The target was a type II toxin-antitoxin system RelE/ParE family toxin from a Polyangiaceae bacterium, possibly a single domain of it. The binder was a 117-residue nanobody, numbered sequentially along its chain.

Target sequence: MNVFISTRAGRAAARINARWSKHADFPSTFAQELLEAIDFLGSVDTPGTPFPTEKRPGLKRLLMPKSRCHIHFEIDERKQMIRVLHVWDGRRETTPKL

Starting nanobody: QVQLAESGGGLVQPGGSLRLSCSASGGFFLIYTMGWYRQAPGKQRELVASIGLGRRGKTNYADSVKGRFTISRDNVEKRVYLEMNNLKPEDTAVYYCNAADFDGEYWGQGTQVTVSS

The site combined the target's N-terminal strand (N2 to I5), its strand residues M81 to L85, and two helical stretches, T7 to N17 and F30 to D39. The nanobody's CDR1 lay mainly against the helices, CDR2 reached target V3, I5, I38 and D39, and CDR3 met the strands and T7. All structures and effects described here were computed, with no experimental measurement.

## Mutant 1

The first substitutions were F28Y, A100R and D103V. F28 had packed against target A13, A14, N17, F30 and L34, D103 had hydrogen-bonded to target T7, and A100 had no stable contact. Binding-wise, the variant was predicted to be severely impaired. No reliable pose emerged. Valine cannot reproduce aspartate's hydrogen bonds, but any of the three could have contributed.

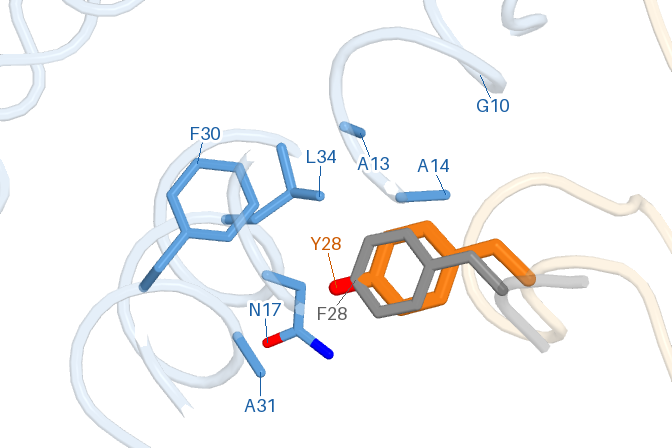
F28Y near target A13, A14, N17, F30 and L34, with the old side chain gray, the new one orange and the target's residues blue. Here and below, any dashes link polar atoms that lie close in one sampled model; the description keeps to bonds found in a majority of the models.

## Mutant 2

Next came T33I, D101N and D103N. T33 had grazed target F4, and both aspartates had hydrogen-bonded to target T7. The combination was likely a setback, as modelled. None of the new residues held a contact, and binder F102 lost its backbone hydrogen bond to target I5. CDR3's grip may have depended partly on an acidic side chain.

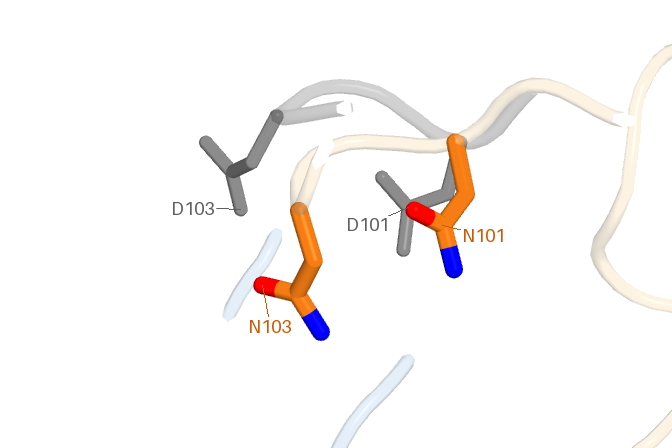
D103N and D101N, with the old binder laid onto the new pose and no target residue close enough to draw.

## Mutant 3

This one combined F28Y, M34L and D103V, replacing the helix-packing phenylalanine, a methionine without stable contacts and an aspartate bonded to target T7. Predicted affinity was greatly diminished versus the incumbent, still the starting design. The pose was again uncertain. Sharing F28Y and D103V with mutant 1 cast suspicion on that pair without separating them.

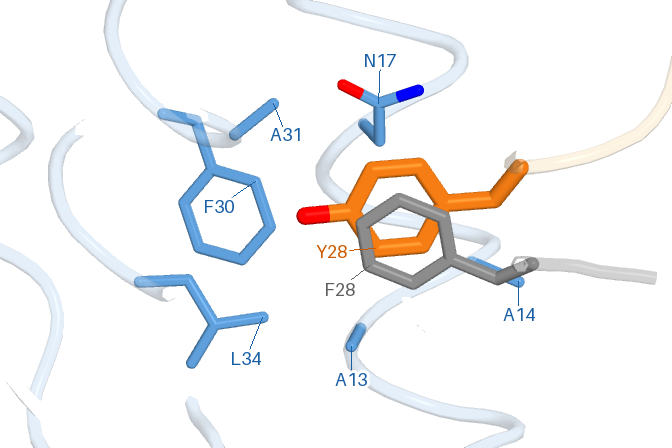
F28Y beside target A13, A14, N17, F30 and L34.

## Mutant 4

I31L, R55E and D103T touched all three CDRs. I31 had packed on target I5 and G10, R55 had a backbone hydrogen bond with target D39, and D103 had held target T7. On a quick pass, the set seemed to hurt predicted binding. L31 kept only G10, while E55 retained its bond. T103 lost contact and binder D101's bond to T7 vanished too, suggesting a loosened CDR3.

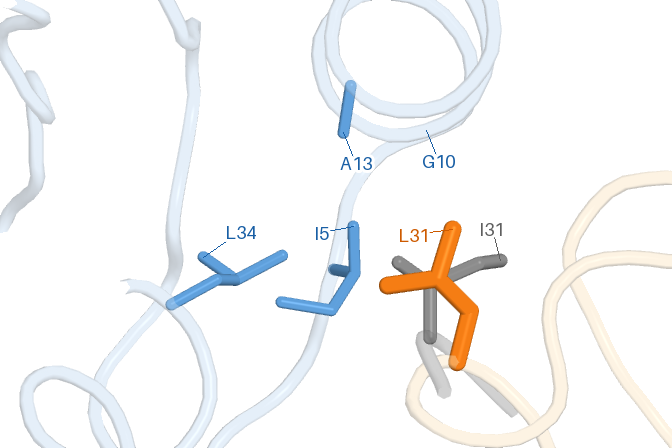
I31L among target I5, G10, A13 and L34.

## Mutant 5

R56W replaced a CDR2 arginine that had only brushed target D39. It probably left the modelled binder holding the target less tightly. The tryptophan merely skimmed target N2, D39 and S43, and binder D103 lost a hydrogen bond to target T7. A large aromatic ring may have been a poor neighbour for the acidic D39.

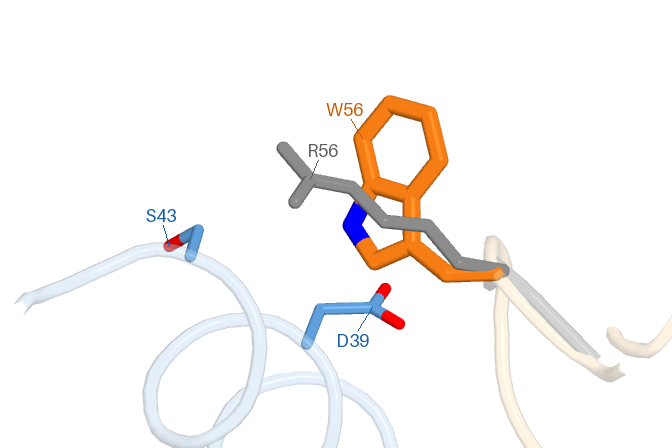
R56W near target D39 and S43, with the old binder laid onto the new pose.

## Mutant 6

L53S, R55K and R56S all fell in CDR2. L53 had packed on target V3, I5 and I38, while both arginines had sat by target D39. The computed binding outlook was positive, and this became the incumbent. S53 kept only I38, but K55 packed on target L35, bonded to it backbone-to-backbone and formed a salt bridge with target E36. S56 hydrogen-bonded to D39. Smaller side chains plausibly let the loop settle against the helix's acidic face, though no substitution was isolated.

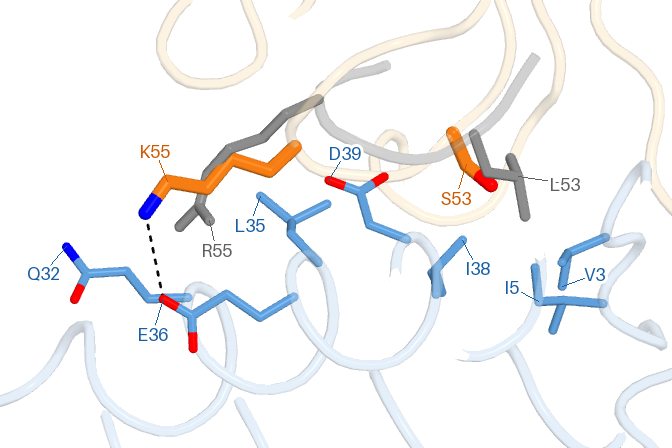
R55K and L53S with target V3, I5, L35, E36, I38 and D39.

## Mutant 7

G54A, S56A and D101G followed. G54 had lightly touched target L35, I38 and D39, S56 had bonded to D39, and D101 to target T7. For binding, the variant was predicted to be badly impaired, with no dependable pose. Losing two hydrogen-bonding side chains while adding a methyl at 54 offered several possible causes.

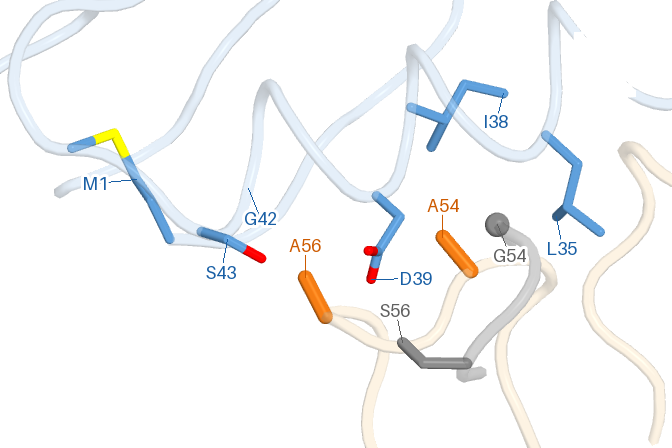
G54A and S56A near target L35, I38, D39 and S43.

## Mutant 8

G54K alone put a long, positive side chain where glycine had skimmed target L35, I38 and D39. The prediction made it a major setback. The complex could not be placed with confidence. Despite the nearby target acids, there may have been no room, or the loop may have needed a backbone shape that favors glycine.

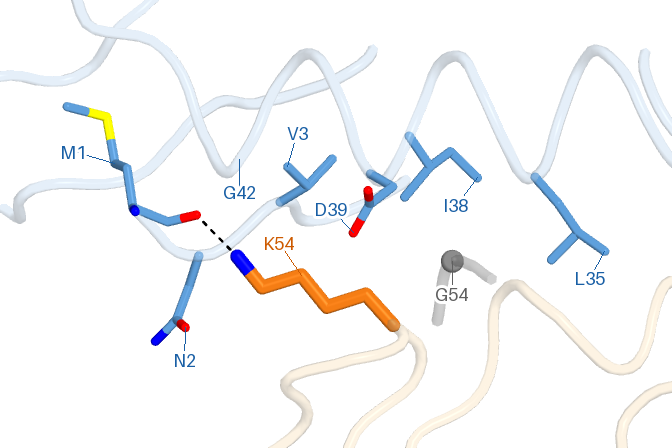
G54K near target V3, L35, I38 and D39.

## Mutant 9

G54Y put an aromatic ring at the same spot by target L35, I38 and D39. Computed affinity fell far below the incumbent's, and no convincing pose remained. Two such different side chains faring alike pointed to space or backbone geometry more than charge.

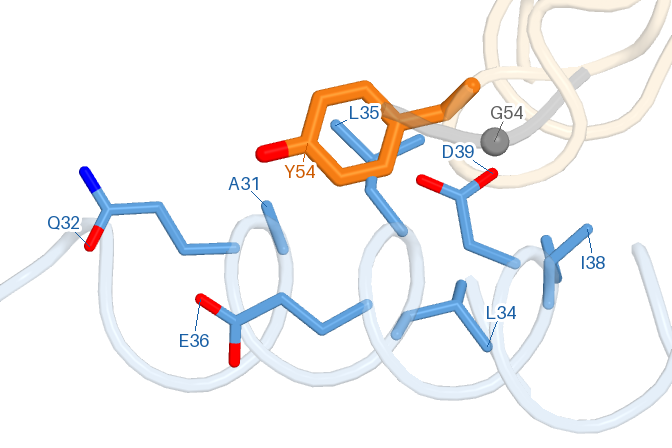
G54Y near target L35, E36, I38 and D39, with the variant laid onto the earlier pose.

## Mutant 10

Here the substitutions were I31W, K55E and D103S. I31 had packed on target I5 and G10, K55 had paired with target E36, and D103 had bonded to target T7. They seemed to hurt predicted binding heavily, leaving the pose unresolved. Crowding by tryptophan and repulsion between binder E55 and the target's acids were both plausible.

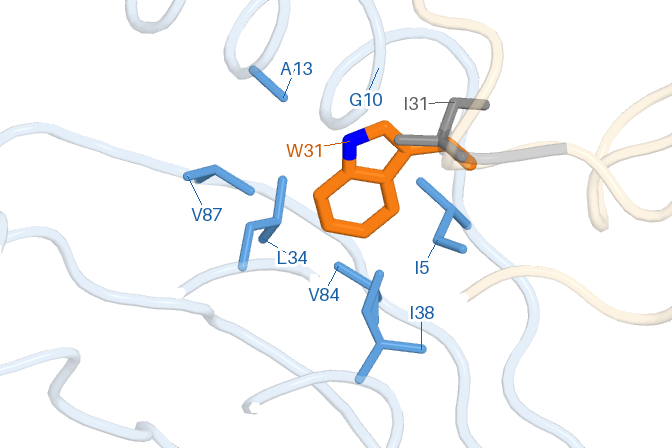
I31W among target I5, G10, A13, L34 and I38.

## Mutant 11

G54R, D101G and D103V changed the glycine beside target L35, I38 and D39 and both aspartates bonded to target T7. The binder was expected to bind far less tightly. It found no trustworthy pose, consistent with the other position 54 variants, although stripping both CDR3 carboxylates could also have mattered.

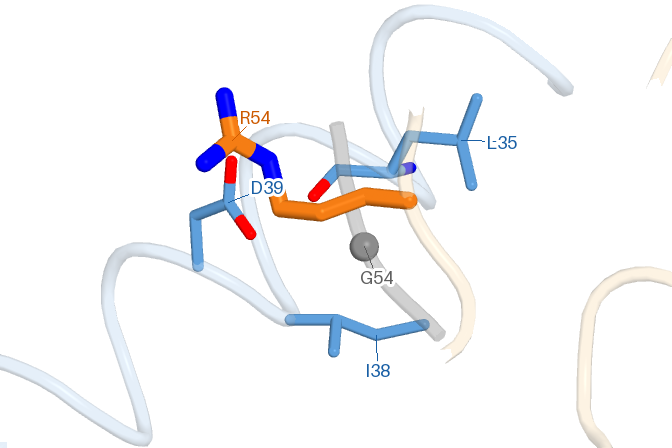
G54R near target L35, I38 and D39, with the variant laid onto the earlier pose.

## Mutant 12

L30F, S53V and G54D surrounded one helix. L30 had packed on target A31 and L35, S53 on target I38, and G54 had lain alongside. The predicted outlook was strongly negative, without a credible pose. Losing the glycine may have sufficed, so little could be concluded about the other two.

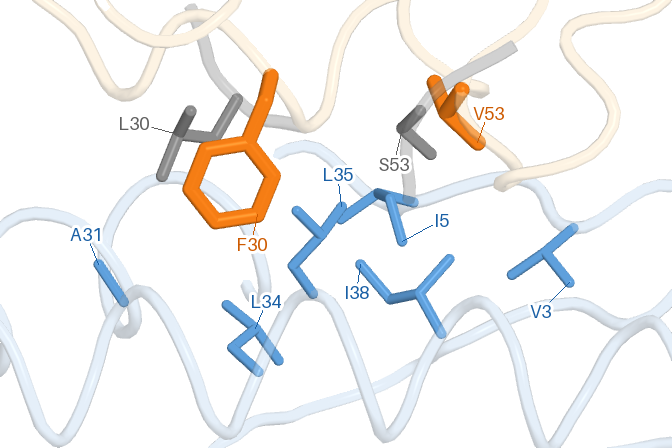
L30F and S53V near target V3, I5, A31, L35 and I38.

## Mutant 13

D101L traded an aspartate hydrogen-bonded to target T7 for a hydrophobic residue of similar size. Binding-wise, the variant was predicted to be improved, and it became the incumbent. L101 packed on target I5, S6 and T7, while binder T33, K58 and D103 gained packing on target F4, N2 and S6, respectively. Covering this stretch apparently outweighed the hydrogen bond, with D103 still serving T7's polar groups.

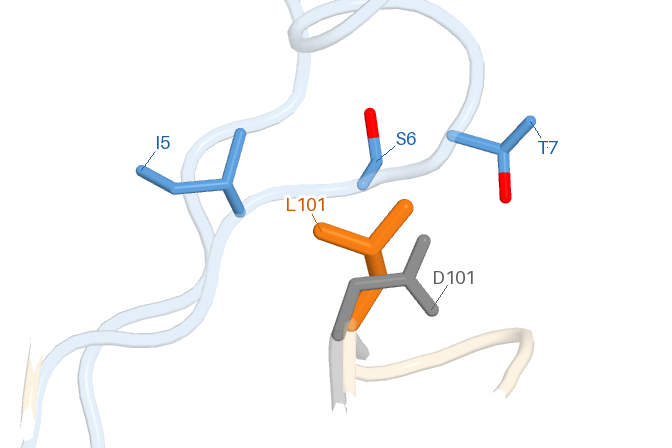
D101L against target I5, S6 and T7.

## Mutant 14

G54Y was combined with F102P and D103E. G54 had bordered target L35, I38 and D39, and D103 had held target T7. F102 had packed on target F4, I5, S6, R83 and L85 and bonded backbone-to-backbone with I5. This was likely a large setback in the model, with no settled pose. Proline lacks both the aromatic ring and a backbone NH, but G54Y had already been very costly alone.

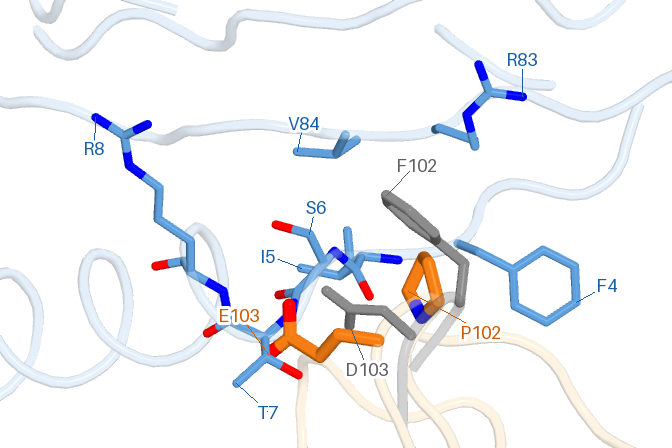
F102P and D103E near target F4, I5, S6, T7 and R83, with the variant laid onto the earlier pose.

## Mutant 15

T33Y enlarged a residue that had packed on target F4. Predicted affinity was roughly retained, and the incumbent stayed. Y33 kept F4 and added packing and a hydrogen bond with target N2, but binder K58 lost its own N2 contact, so the changes may have cancelled out.

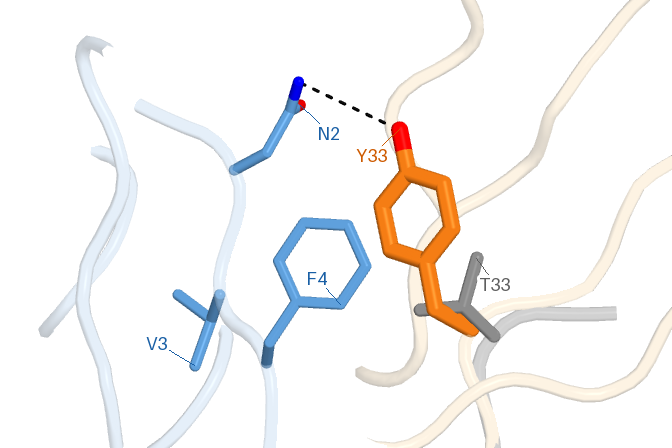
T33Y beside target N2, V3 and F4.

## Mutant 16

L30Y, S53A and D103T replaced residues that had, respectively, packed on target A31 and L35, grazed target I5, I38 and D39, and gripped target S6 and T7. The set seemed to hurt computed binding greatly. Yet Y30 kept its partners, A53 packed on I38, and T103 still hydrogen-bonded to T7. Binder K58 let go of target N2, but the contacts did not explain so large a drop.

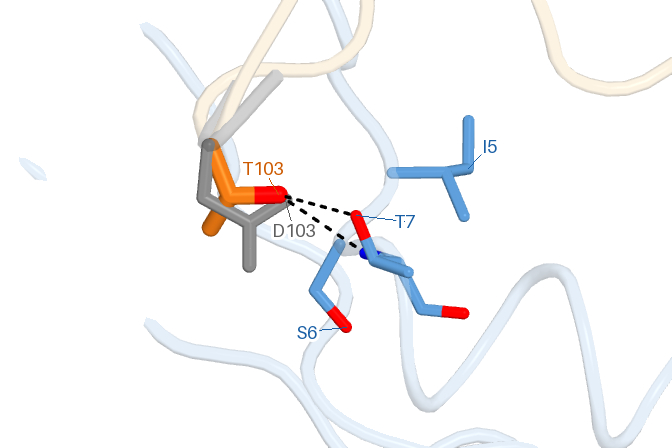
D103T beside target I5, S6 and T7.

## The best design and what the target wanted

Mutant 13, carrying L53S, R55K, R56S and D101L, finished best. It was predicted to bind far better than the start, with a confidently modelled interface.

Final sequence: QVQLAESGGGLVQPGGSLRLSCSASGGFFLIYTMGWYRQAPGKQRELVASIGSGKSGKTNYADSVKGRFTISRDNVEKRVYLEMNNLKPEDTAVYYCNAALFDGEYWGQGTQVTVSS

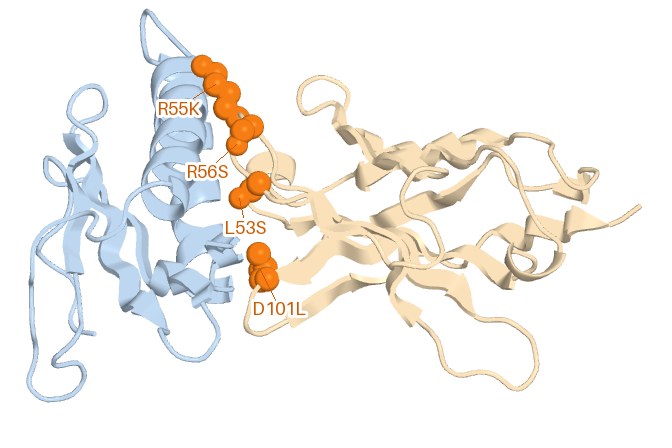
The final complex, with the target pale blue, the binder pale orange and side chains differing from the start shown as orange spheres.

The predictions favored hydrophobic CDR1 residues: F28 on target A13, A14 and N17, L30 on target A31 and L35, and I31 on target I5 and G10. Binder position 33 accepted threonine or tyrosine over target F4.

In CDR2, they favored glycine at 54 with small serines at 53 and 56, the latter bonding to target D39, and a positive K55 facing target E36. In CDR3, they favored leucine at 101 along target I5 to T7, aromatic F102 on the strands with its backbone bond to I5, and D103 hydrogen-bonding to T7.

The clearest things to avoid were a side chain at binder position 54 and tryptophan at 56. Glutamate at 55 and replacements for D103 also appeared only in designs with weaker predicted binding, although always alongside other substitutions.